User: The target is YdeP, a putative helix-turn-helix transcriptional regulator from the Terrabacteria group: MHKGDYQCQEPSCPTEVTVDVIGGKWKALILTFLLPGPRRFGEISRFLPHASKRMLTLQLRELEEDGVIHREIYKEVPPKVEYSLTPFGETLKPILLLMADWGEKYVGKKLKQLKQVESRTF
The starting binder is a nanobody: QWQLVESGGGLVQAGGSLRLSCTASGFTISTFFFGWYRQTAGNEREWVAFIFTDGDTKYADSVKGRFTISRDNAKNTVYLQMNSLKPEDTAVYYCAAAGEWGAFRVHWGQGTPVTVSS

Modelled complex:
């Protein structure tokens, strides 16, 4: 693809589509937590203690509707419900890792700025 | 507020029948698993029957062939039809609901007592 074709405008902006699917604070974090394998709701909730259970349920529903996660119901008593990435959802792994890498670099930049301010303040 | 209200309990002679109802308010039952449990004094609650969101059912061995769980989504109600009752079925019966997304804690009703006399 030529560099001159990298215009991000509706409706032809693929970056917006990706943001619509994994955007917000919770969806990308949920997906990252699912990378190692299946998780139950309680595990996801403990990983994200500041997200309400109602909000996590809505996020999981939207991710399922978008085909990125799978919800498995094991018909035992009591029922067990597990969440995992679909094969399509697994294709997000490089994106999630790059998001984490960029975030780590950003934190490092901010820490250098904070140390410079502290050394000039006395 | 979410509520489950059991009804239909009472005194019945052995061999008789009762139909318990569990009506939900504050939420719709279509996306919930439902179970009936029972408890005798000094014992833990034991499960009796379960109904899944797709309509599949499971029963404890002690009630198979005698009890039937069903749901009516239009009435927001789950039923337990109890036939061929035995004195051993005497207990407080509770309905319980759990969300199929795993998020909501188990919601319990307040119970309906059933006494089966010999």
């Amino acid at each position: 693809m030529h560099k001159g074709d990298y215009q991000c405008q509706e409706p032809s902006c693929p970056t917006e589509v990706t943001v619509d699917v994994i955007g917000g604070k919770w969806k990308a974090l949920i997906l990252t937590f699912l990378l190692p394998g299946p998780r139950r709701f309680g595990e996801i909730s403990r990983f994200l203690p500041h997200a309400s259970k109602r909000m996590l349920t809505l996020q999981l529903r939207e991710l399922e509707e978008d085909g990125v996660i799978h919800r498995e119901i094991y018909k035992e008593v009591p029922p067990k419900v597990e969440y995992s990435l679909t094969p399509f959802g697994e294709t997000l792994k490089p994106i999630l890792l790059l998001m984490a890498d960029w975030g780590e670099k950003y934190v490092g930049k901010k820490l250098k700025q904070l140390k410079q301010v502290e050394s000039r303040t006395f | 507020q979410w509520q489950l209200v059991e009804s239909g309990g009472g005194l019945v002679q052995a061999g008789g029948s009762l139909r318990l109802s569990c009506t939900a308010s504050g939420f719709t039952i279509s996306t919930f698993f439902f179970g009936w449990y029972r408890q005798t004094a000094g014992n833990e609650r034991e499960w009796v029957a379960f109904i899944f969101t797709d309509g599949d059912t499971k029963y404890a061995d002690s009630v198979k062939g005698r009890f039937t769980i069903s749901r009516d989504n239009a009435k927001n109600t789950v039923y337990l039809q109890m036939n061929s009752l035995k004195p051993e079925d005497t207990a407080v019966y509770y309905c319980a609901a759990a969300g199929e997304w795993g998020a909501f804690r188990v919601h319990w009703g307040q119970g309906t007592p059933v006494t089966v006399s010999s």
How does it sit on the target?

Reply: It has no reliable pose, so its contacts cannot be assigned. However plausible, all structures and binding effects here are computed predictions, not measurements. Numbering runs sequentially along each chain rather than by an antibody scheme.

User: The first trial is p.Phe104Asp, in the binder's CDR3 loop. Compare it with the start: which is predicted to bind more tightly?

Reply: Phe104 has no assignable partners to lose. The variant is predicted to bind far more tightly and becomes the best design so far. Asp104 makes no persistent target contact here, so contacts do not explain the gain.

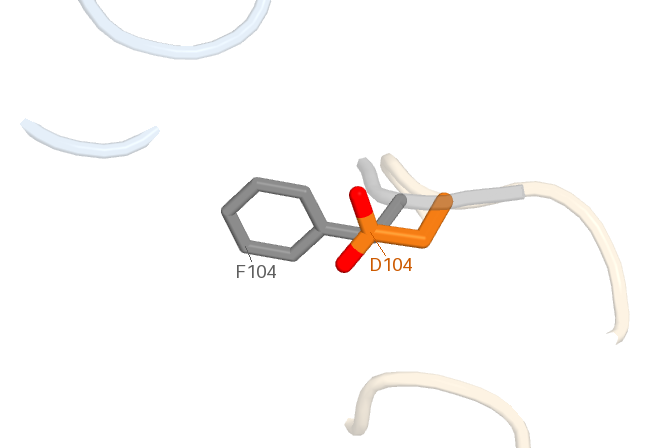
The p.Phe104Asp site, old side chain gray and new orange; target residues, blue in close-ups, are too distant to draw. Throughout, dashed lines are the polar contacts of just the one model drawn; a bond that most other predictions lack is treated as absent in the text.

User: Tell me whether p.Trp101Lys, also in CDR3, leaves binding better or worse than the best design so far.

Reply: Trp101 lies against target Thr57, Leu60, Arg61, Arg71 and Tyr83, its backbone hydrogen-bonding to Tyr83. Predicted binding is far worse. No reliable pose remains, probably because slender, positive lysine cannot replace a broad ring beside two arginines.

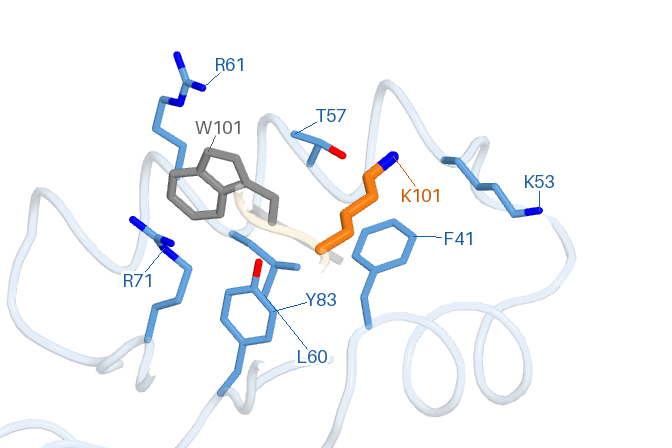
The p.Trp101Lys swap with target Phe41, Lys53, Thr57, Leu60, Arg61, Arg71 and Tyr83.

User: Following p.Phe33Tyr in CDR1, how does the binder compare?

Reply: Phe33 rests on target Ile73, Pro79 and Val81. The variant is expected to bind much worse than the best design so far. Tyr33 keeps only the Pro79 contact, suggesting that this nonpolar patch accommodates the added hydroxyl poorly.

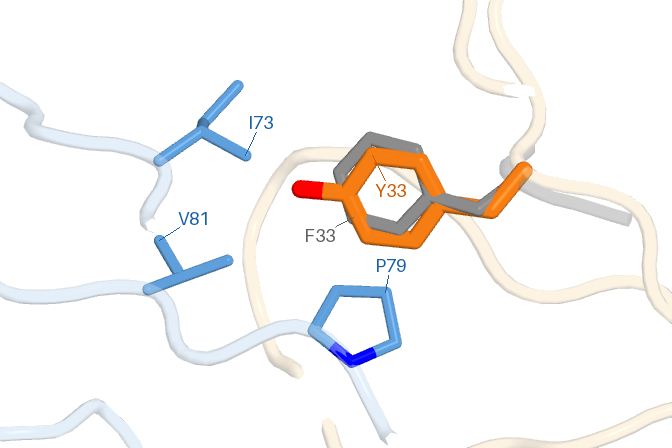
The p.Phe33Tyr swap beside target Ile73, Pro79 and Val81.

User: Does p.Phe33Lys help or hurt?

Reply: It replaces the same ring on target Ile73, Pro79 and Val81, and it hurts predicted binding badly. The binder has no settled placement, plausibly because burying a charge among hydrophobic side chains is costly.

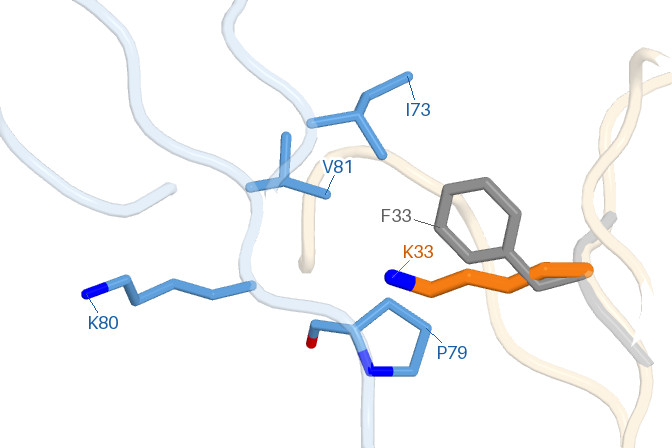
The p.Phe33Lys variant laid onto the earlier pose, with target Ile73, Pro79, Lys80 and Val81.

User: Is p.Phe52Ser in CDR2, together with p.Ala103Gly in CDR3, a gain or a loss?

Reply: Phe52 contacts target Lys75 and Pro79, while Ala103 touches target Phe41. The pair is a large predicted loss, with no dependable pose. Both swaps remove nonpolar surface, and glycine may loosen the loop, but their effects cannot be separated.

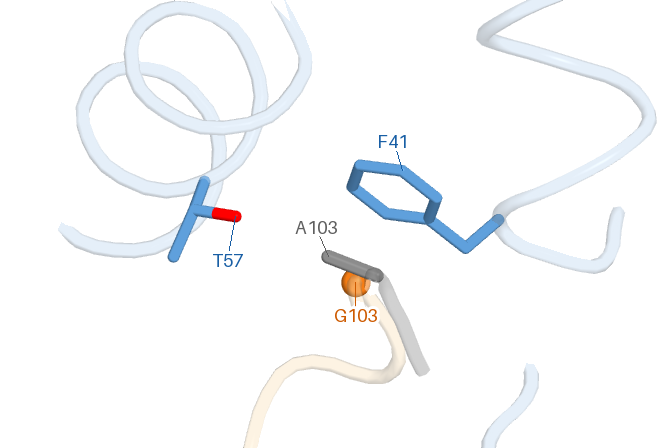
The p.Ala103Gly swap with target Phe41 and Thr57.

User: Compare p.Lys58Trp in CDR2 plus p.Ala103Val with the best design so far: which binds more tightly?

Reply: Lys58 lies against target Lys75 and hydrogen-bonds to its backbone; Ala103 meets target Phe41. The best design so far is predicted to bind far more tightly. The variant's placement is unresolved. A lost hydrogen bond or crowding from either larger residue could be responsible.

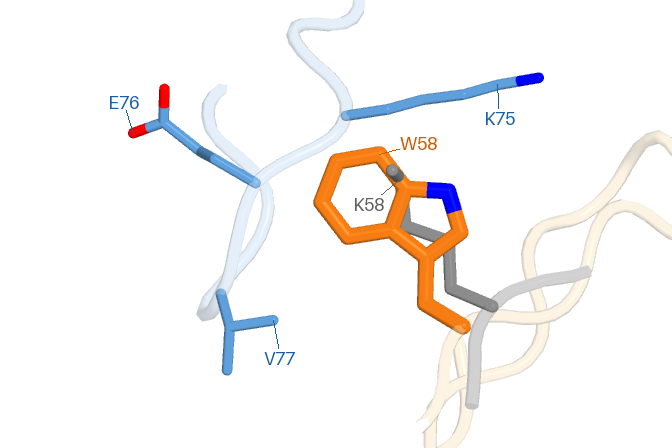
The p.Lys58Trp swap near target Lys75, Glu76 and Val77.

User: Tell me whether p.Glu100Leu with p.Trp101Leu, both in CDR3, leaves binding better or worse.

Reply: Glu100 holds target Arg71 through packing, a salt bridge and a backbone hydrogen bond. Trp101 spans the target's helical Thr57, Leu60 and Arg61 and its strand residues Arg71 and Tyr83. Computed binding is far worse, and no clear pose emerges. Leucines offer neither the charge nor the broad ring, and either absence may matter.

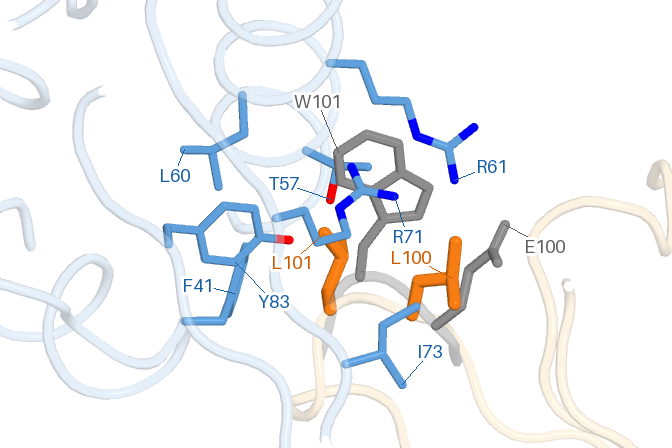
The p.Glu100Leu and p.Trp101Leu swaps with target residues including Leu60, Arg61, Arg71 and Tyr83.

User: Following p.Phe33Tyr together with p.Gly102Tyr in CDR3, how does binding compare?

Reply: Phe33 covers target Ile73, Pro79 and Val81, whereas Gly102 only grazes target Phe41. Modelled binding is much worse, without a trustworthy pose. Since p.Phe33Tyr alone is already very costly, this says little about tyrosine at binder position 102.

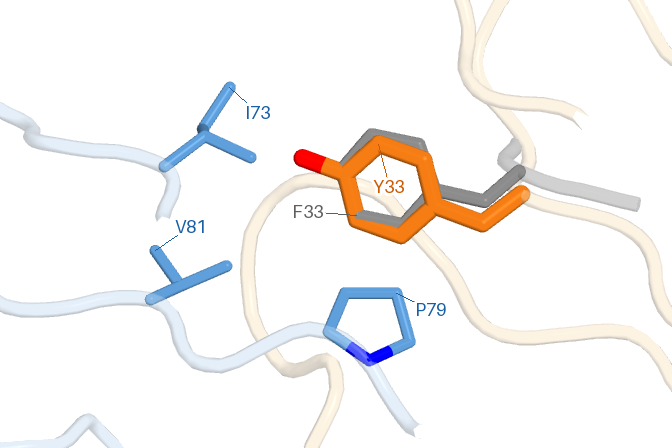
The p.Phe33Tyr swap with target Ile73, Pro79 and Val81.

User: Does p.Trp101Asp with p.Ala103Lys help or hurt?

Reply: Trp101 sits among target Thr57, Leu60, Arg61, Arg71 and Tyr83, and Ala103 against target Phe41. The pair hurts predicted binding, and the pose shifts. Asp101 now touches target Phe41. Lys103 salt-bridges to target Glu76, contacts Pro78 and Lys80, and shares a backbone hydrogen bond with Pro79, but lies near the target's likewise positive Arg40.

Binder Glu100 switches its salt bridge from target Arg71 to Arg61, while binder Phe50 and Asp104 reach target Pro78 and Arg40, respectively. These new contacts apparently cannot repay what is lost, though neither swap is isolated.

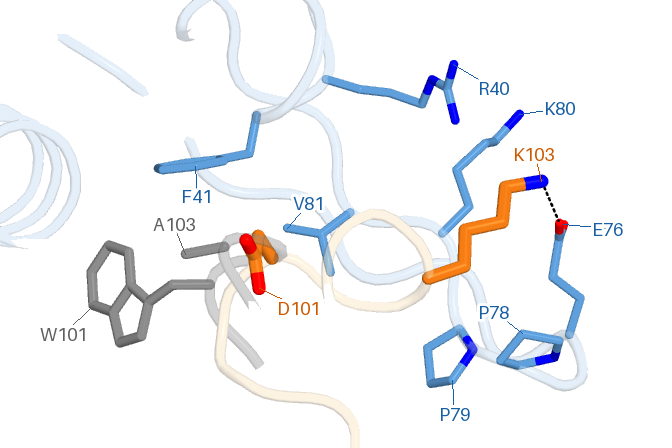
The p.Trp101Asp and p.Ala103Lys swaps with target Arg40, Phe41, Glu76, Pro78, Pro79, Lys80 and Val81.

User: In your view, is p.Gly102Asn a gain or a loss?

Reply: Gly102 makes only glancing contact with target Phe41. The swap is a predicted gain and is carried forward alongside Asp104. Asn102 settles against Phe41, binder Ala103 moves from there to target Val81, and binder Asp104 gains packing and a salt bridge with target Arg40. A small side chain may both fill space and arrange the loop more favorably.

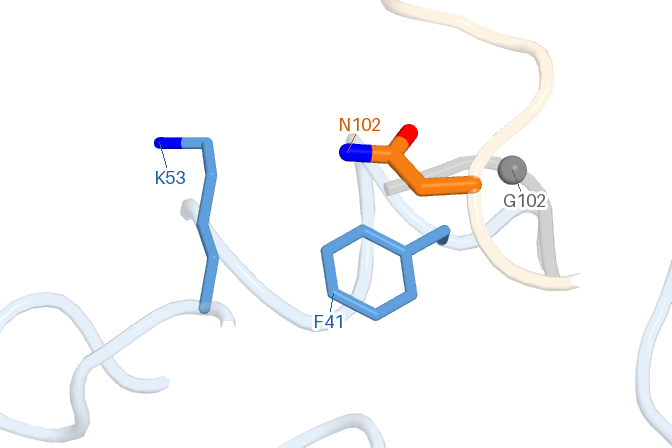
The p.Gly102Asn swap beside target Phe41 and Lys53.

User: Compare p.Phe50Gln in CDR2 plus p.Gly99Ser in CDR3 with that design: which binds more tightly?

Reply: Phe50 touches target Val77 and Pro79; Gly99 has no lasting target contact. The variant is predicted to bind more tightly, so both swaps join the best design so far. Gln50 keeps the same partners, Ser99 gains none, and binder Lys58 stops packing against target Lys75. The contacts do not explain the gain, and neither swap can be credited alone.

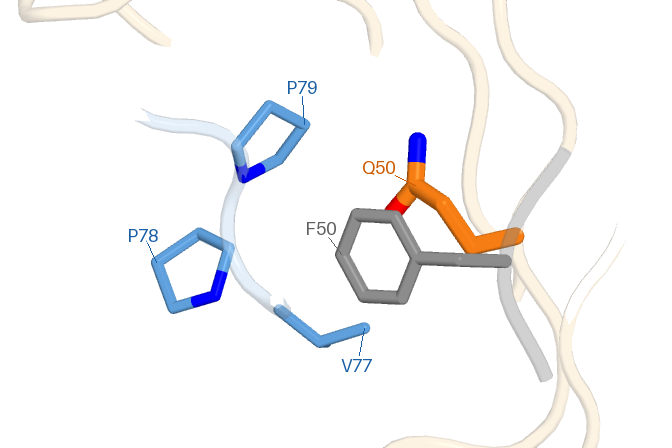
The p.Phe50Gln swap with target Val77, Pro78 and Pro79.

User: Tell me whether p.Asn102Met leaves binding better or worse.

Reply: Asn102 rests on target Phe41. Predicted binding is worse. Met102 retains that contact and reaches target Lys53, but binder Arg105 also meets Lys53, bringing like charges together. Binder Asp104 loses its salt bridge to target Arg40 and its packing on Arg40 and Gly42. The longer side chain seems to disturb its neighbors.

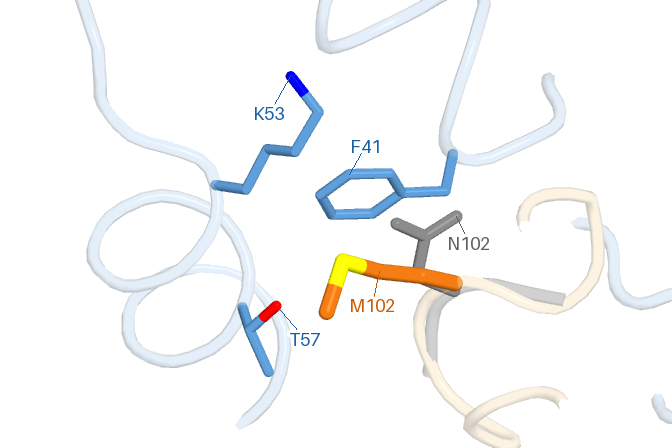
The p.Asn102Met swap with target Phe41, Lys53 and Thr57.

User: Following p.Asn102Ile, how does the binder compare with the best design so far?

Reply: Asn102 again starts against target Phe41, and the variant is expected to bind worse. Ile102 still touches that ring, but binder Asp104 no longer packs against target Gly42. As with methionine, a hydrophobic replacement may support the loop's shape less well than asparagine.

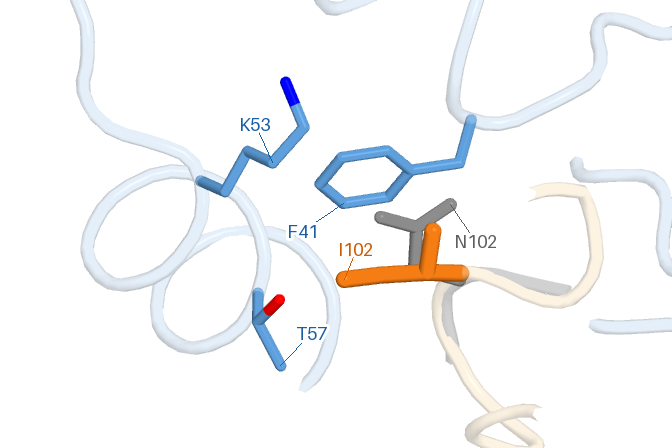
The p.Asn102Ile swap near target Phe41, Lys53 and Thr57.

User: Does p.Gln50Phe with p.Trp101Glu help or hurt?

Reply: Gln50 contacts target Val77 and Pro79, and Trp101 now touches target Thr57, Leu60, Arg61, Glu64, Arg71 and Tyr83. The pair greatly hurts predicted binding. Phe50 keeps the same partners. Glu101 salt-bridges to both arginines and retains the backbone hydrogen bond to Tyr83, but packs only against Thr57.

Binder Glu100 loses its backbone hydrogen bond to target Arg71, while binder Lys58 gains packing on target Lys75 and Val77. Salt bridges probably cannot replace tryptophan's broad surface, although the reversion at binder position 50 may contribute.

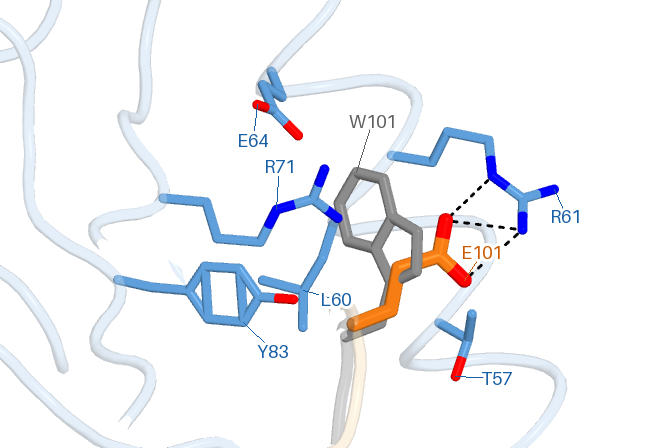
The p.Trp101Glu swap with target Thr57, Leu60, Arg61, Glu64, Arg71 and Tyr83.

User: Is p.Asp104Leu a gain or a loss?

Reply: Asp104 lies against target Arg40 and Gly42, salt-bridging to the former and hydrogen-bonding to the latter's backbone. The swap is a large predicted loss. Leu104 merely touches Arg40. Leucine is roughly similar in shape but can make neither polar interaction, which likely explains the drop.

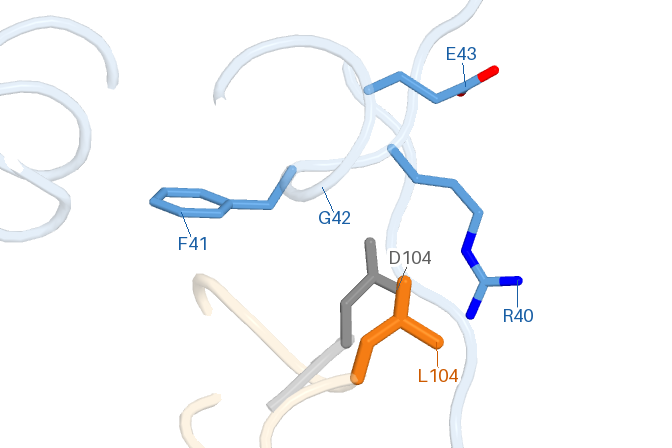
The p.Asp104Leu swap with target Arg40, Phe41, Gly42 and Glu43.

User: Compare p.Glu100Tyr with the best design so far: which binds more tightly?

Reply: Glu100 lies along target Arg71, with a salt bridge and a backbone hydrogen bond. The best design so far is predicted to bind far more tightly. The variant lacks a reliable pose, suggesting that a bulky neutral ring cannot stand in for the charge pair.

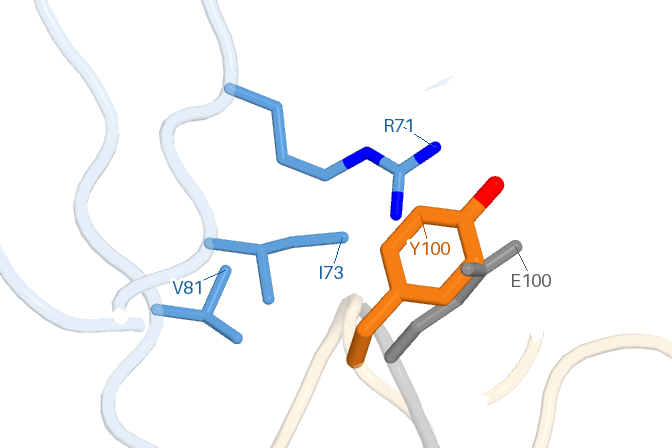
The p.Glu100Tyr variant laid onto the earlier pose, with target Arg71, Ile73 and Val81.

User: Tell me whether p.Phe33Arg leaves binding better or worse.

Reply: Phe33 sits on target Ile73, Pro79 and Val81. Computed binding is far worse, with no settled pose. Like lysine and tyrosine, arginine brings a polar group to a patch that appears to prefer plain hydrocarbon.

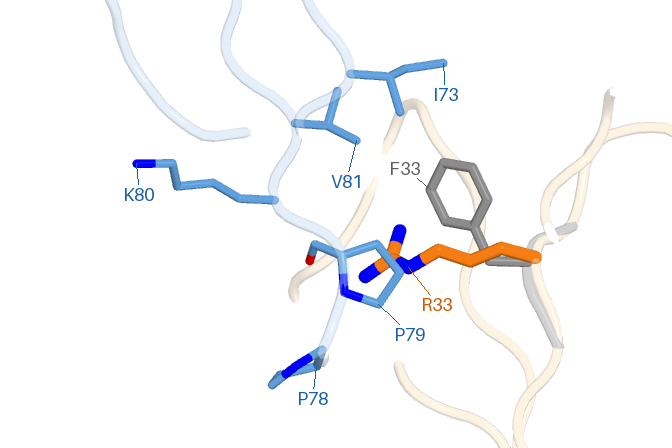
The p.Phe33Arg variant laid onto the earlier pose, with target Ile73, Pro78, Pro79, Lys80 and Val81.

User: Following p.Phe52Tyr, how does the binder compare?

Reply: Phe52 leans on target Lys75 and Pro79. The variant is predicted to bind comparably, and phenylalanine stays. Tyr52 keeps both contacts and adds a hydrogen bond to the backbone of target Glu76. That bond may only repay the cost of taking the hydroxyl out of water.

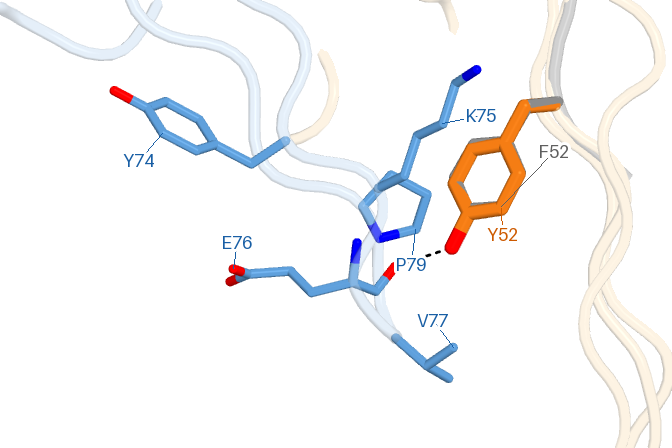
The p.Phe52Tyr swap with target Tyr74, Lys75, Glu76, Val77 and Pro79.

User: Does p.Asp104Phe help or hurt?

Reply: Asp104 has its salt bridge to target Arg40 and its hydrogen bond to the backbone of target Gly42. Restoring phenylalanine hurts predicted binding severely. Phe104 finds no stable target contact, supporting the inference that this site favors a carboxylate over hydrophobic bulk.

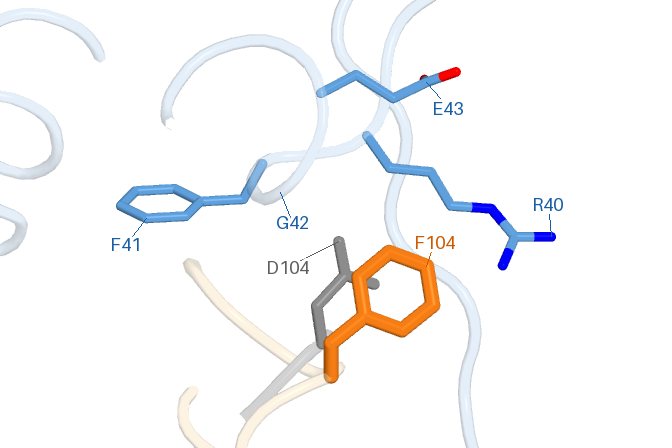
The p.Asp104Phe swap with target Arg40, Phe41, Gly42 and Glu43.

User: Which design ranks best overall?

Reply: The one carrying p.Phe50Gln, p.Gly99Ser, p.Gly102Asn and p.Phe104Asp. It has a confidently modelled interface and is predicted to bind far better than the start.
Its sequence is: QWQLVESGGGLVQAGGSLRLSCTASGFTISTFFFGWYRQTAGNEREWVAQIFTDGDTKYADSVKGRFTISRDNAKNTVYLQMNSLKPEDTAVYYCAAASEWNADRVHWGQGTPVTVSS

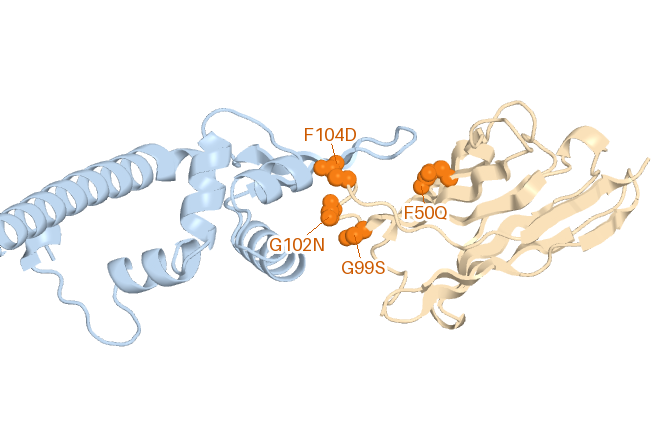
The whole final complex, target pale blue and binder pale orange, with side chains that differ from the start as orange spheres.

User: What does this target want from a binder?

Reply: The predictions favor a CDR3 with a large aromatic anchor and well-placed acids. Binder Trp101 spans the target's helix and strand residues, while binder Glu100 and Asp104 pair with target Arg71 and Arg40, respectively. At binder position 102, against target Phe41, asparagine outranks glycine, methionine and isoleucine. Binder Ala103 fits against target Val81, though no trial changes it alone.

They also favor binder Phe33 on the target's nonpolar Ile73, Pro79 and Val81, and either phenylalanine or tyrosine at binder position 52. Binder Gln50 and Ser99 are supported only as a pair. In the modelled complex, binder Asp54, Asp56 and Lys58 engage target Lys75, and the binder's framework Trp47 meets target Val77, but their individual contributions are untested.

The predictions argue against a hydroxyl or positive charge at binder position 33, replacing Trp101, or trading the CDR3 acids for hydrophobic residues. They also caution against judging a swap by its added contacts, since a new salt bridge or hydrogen bond may cost as much as it supplies, or more.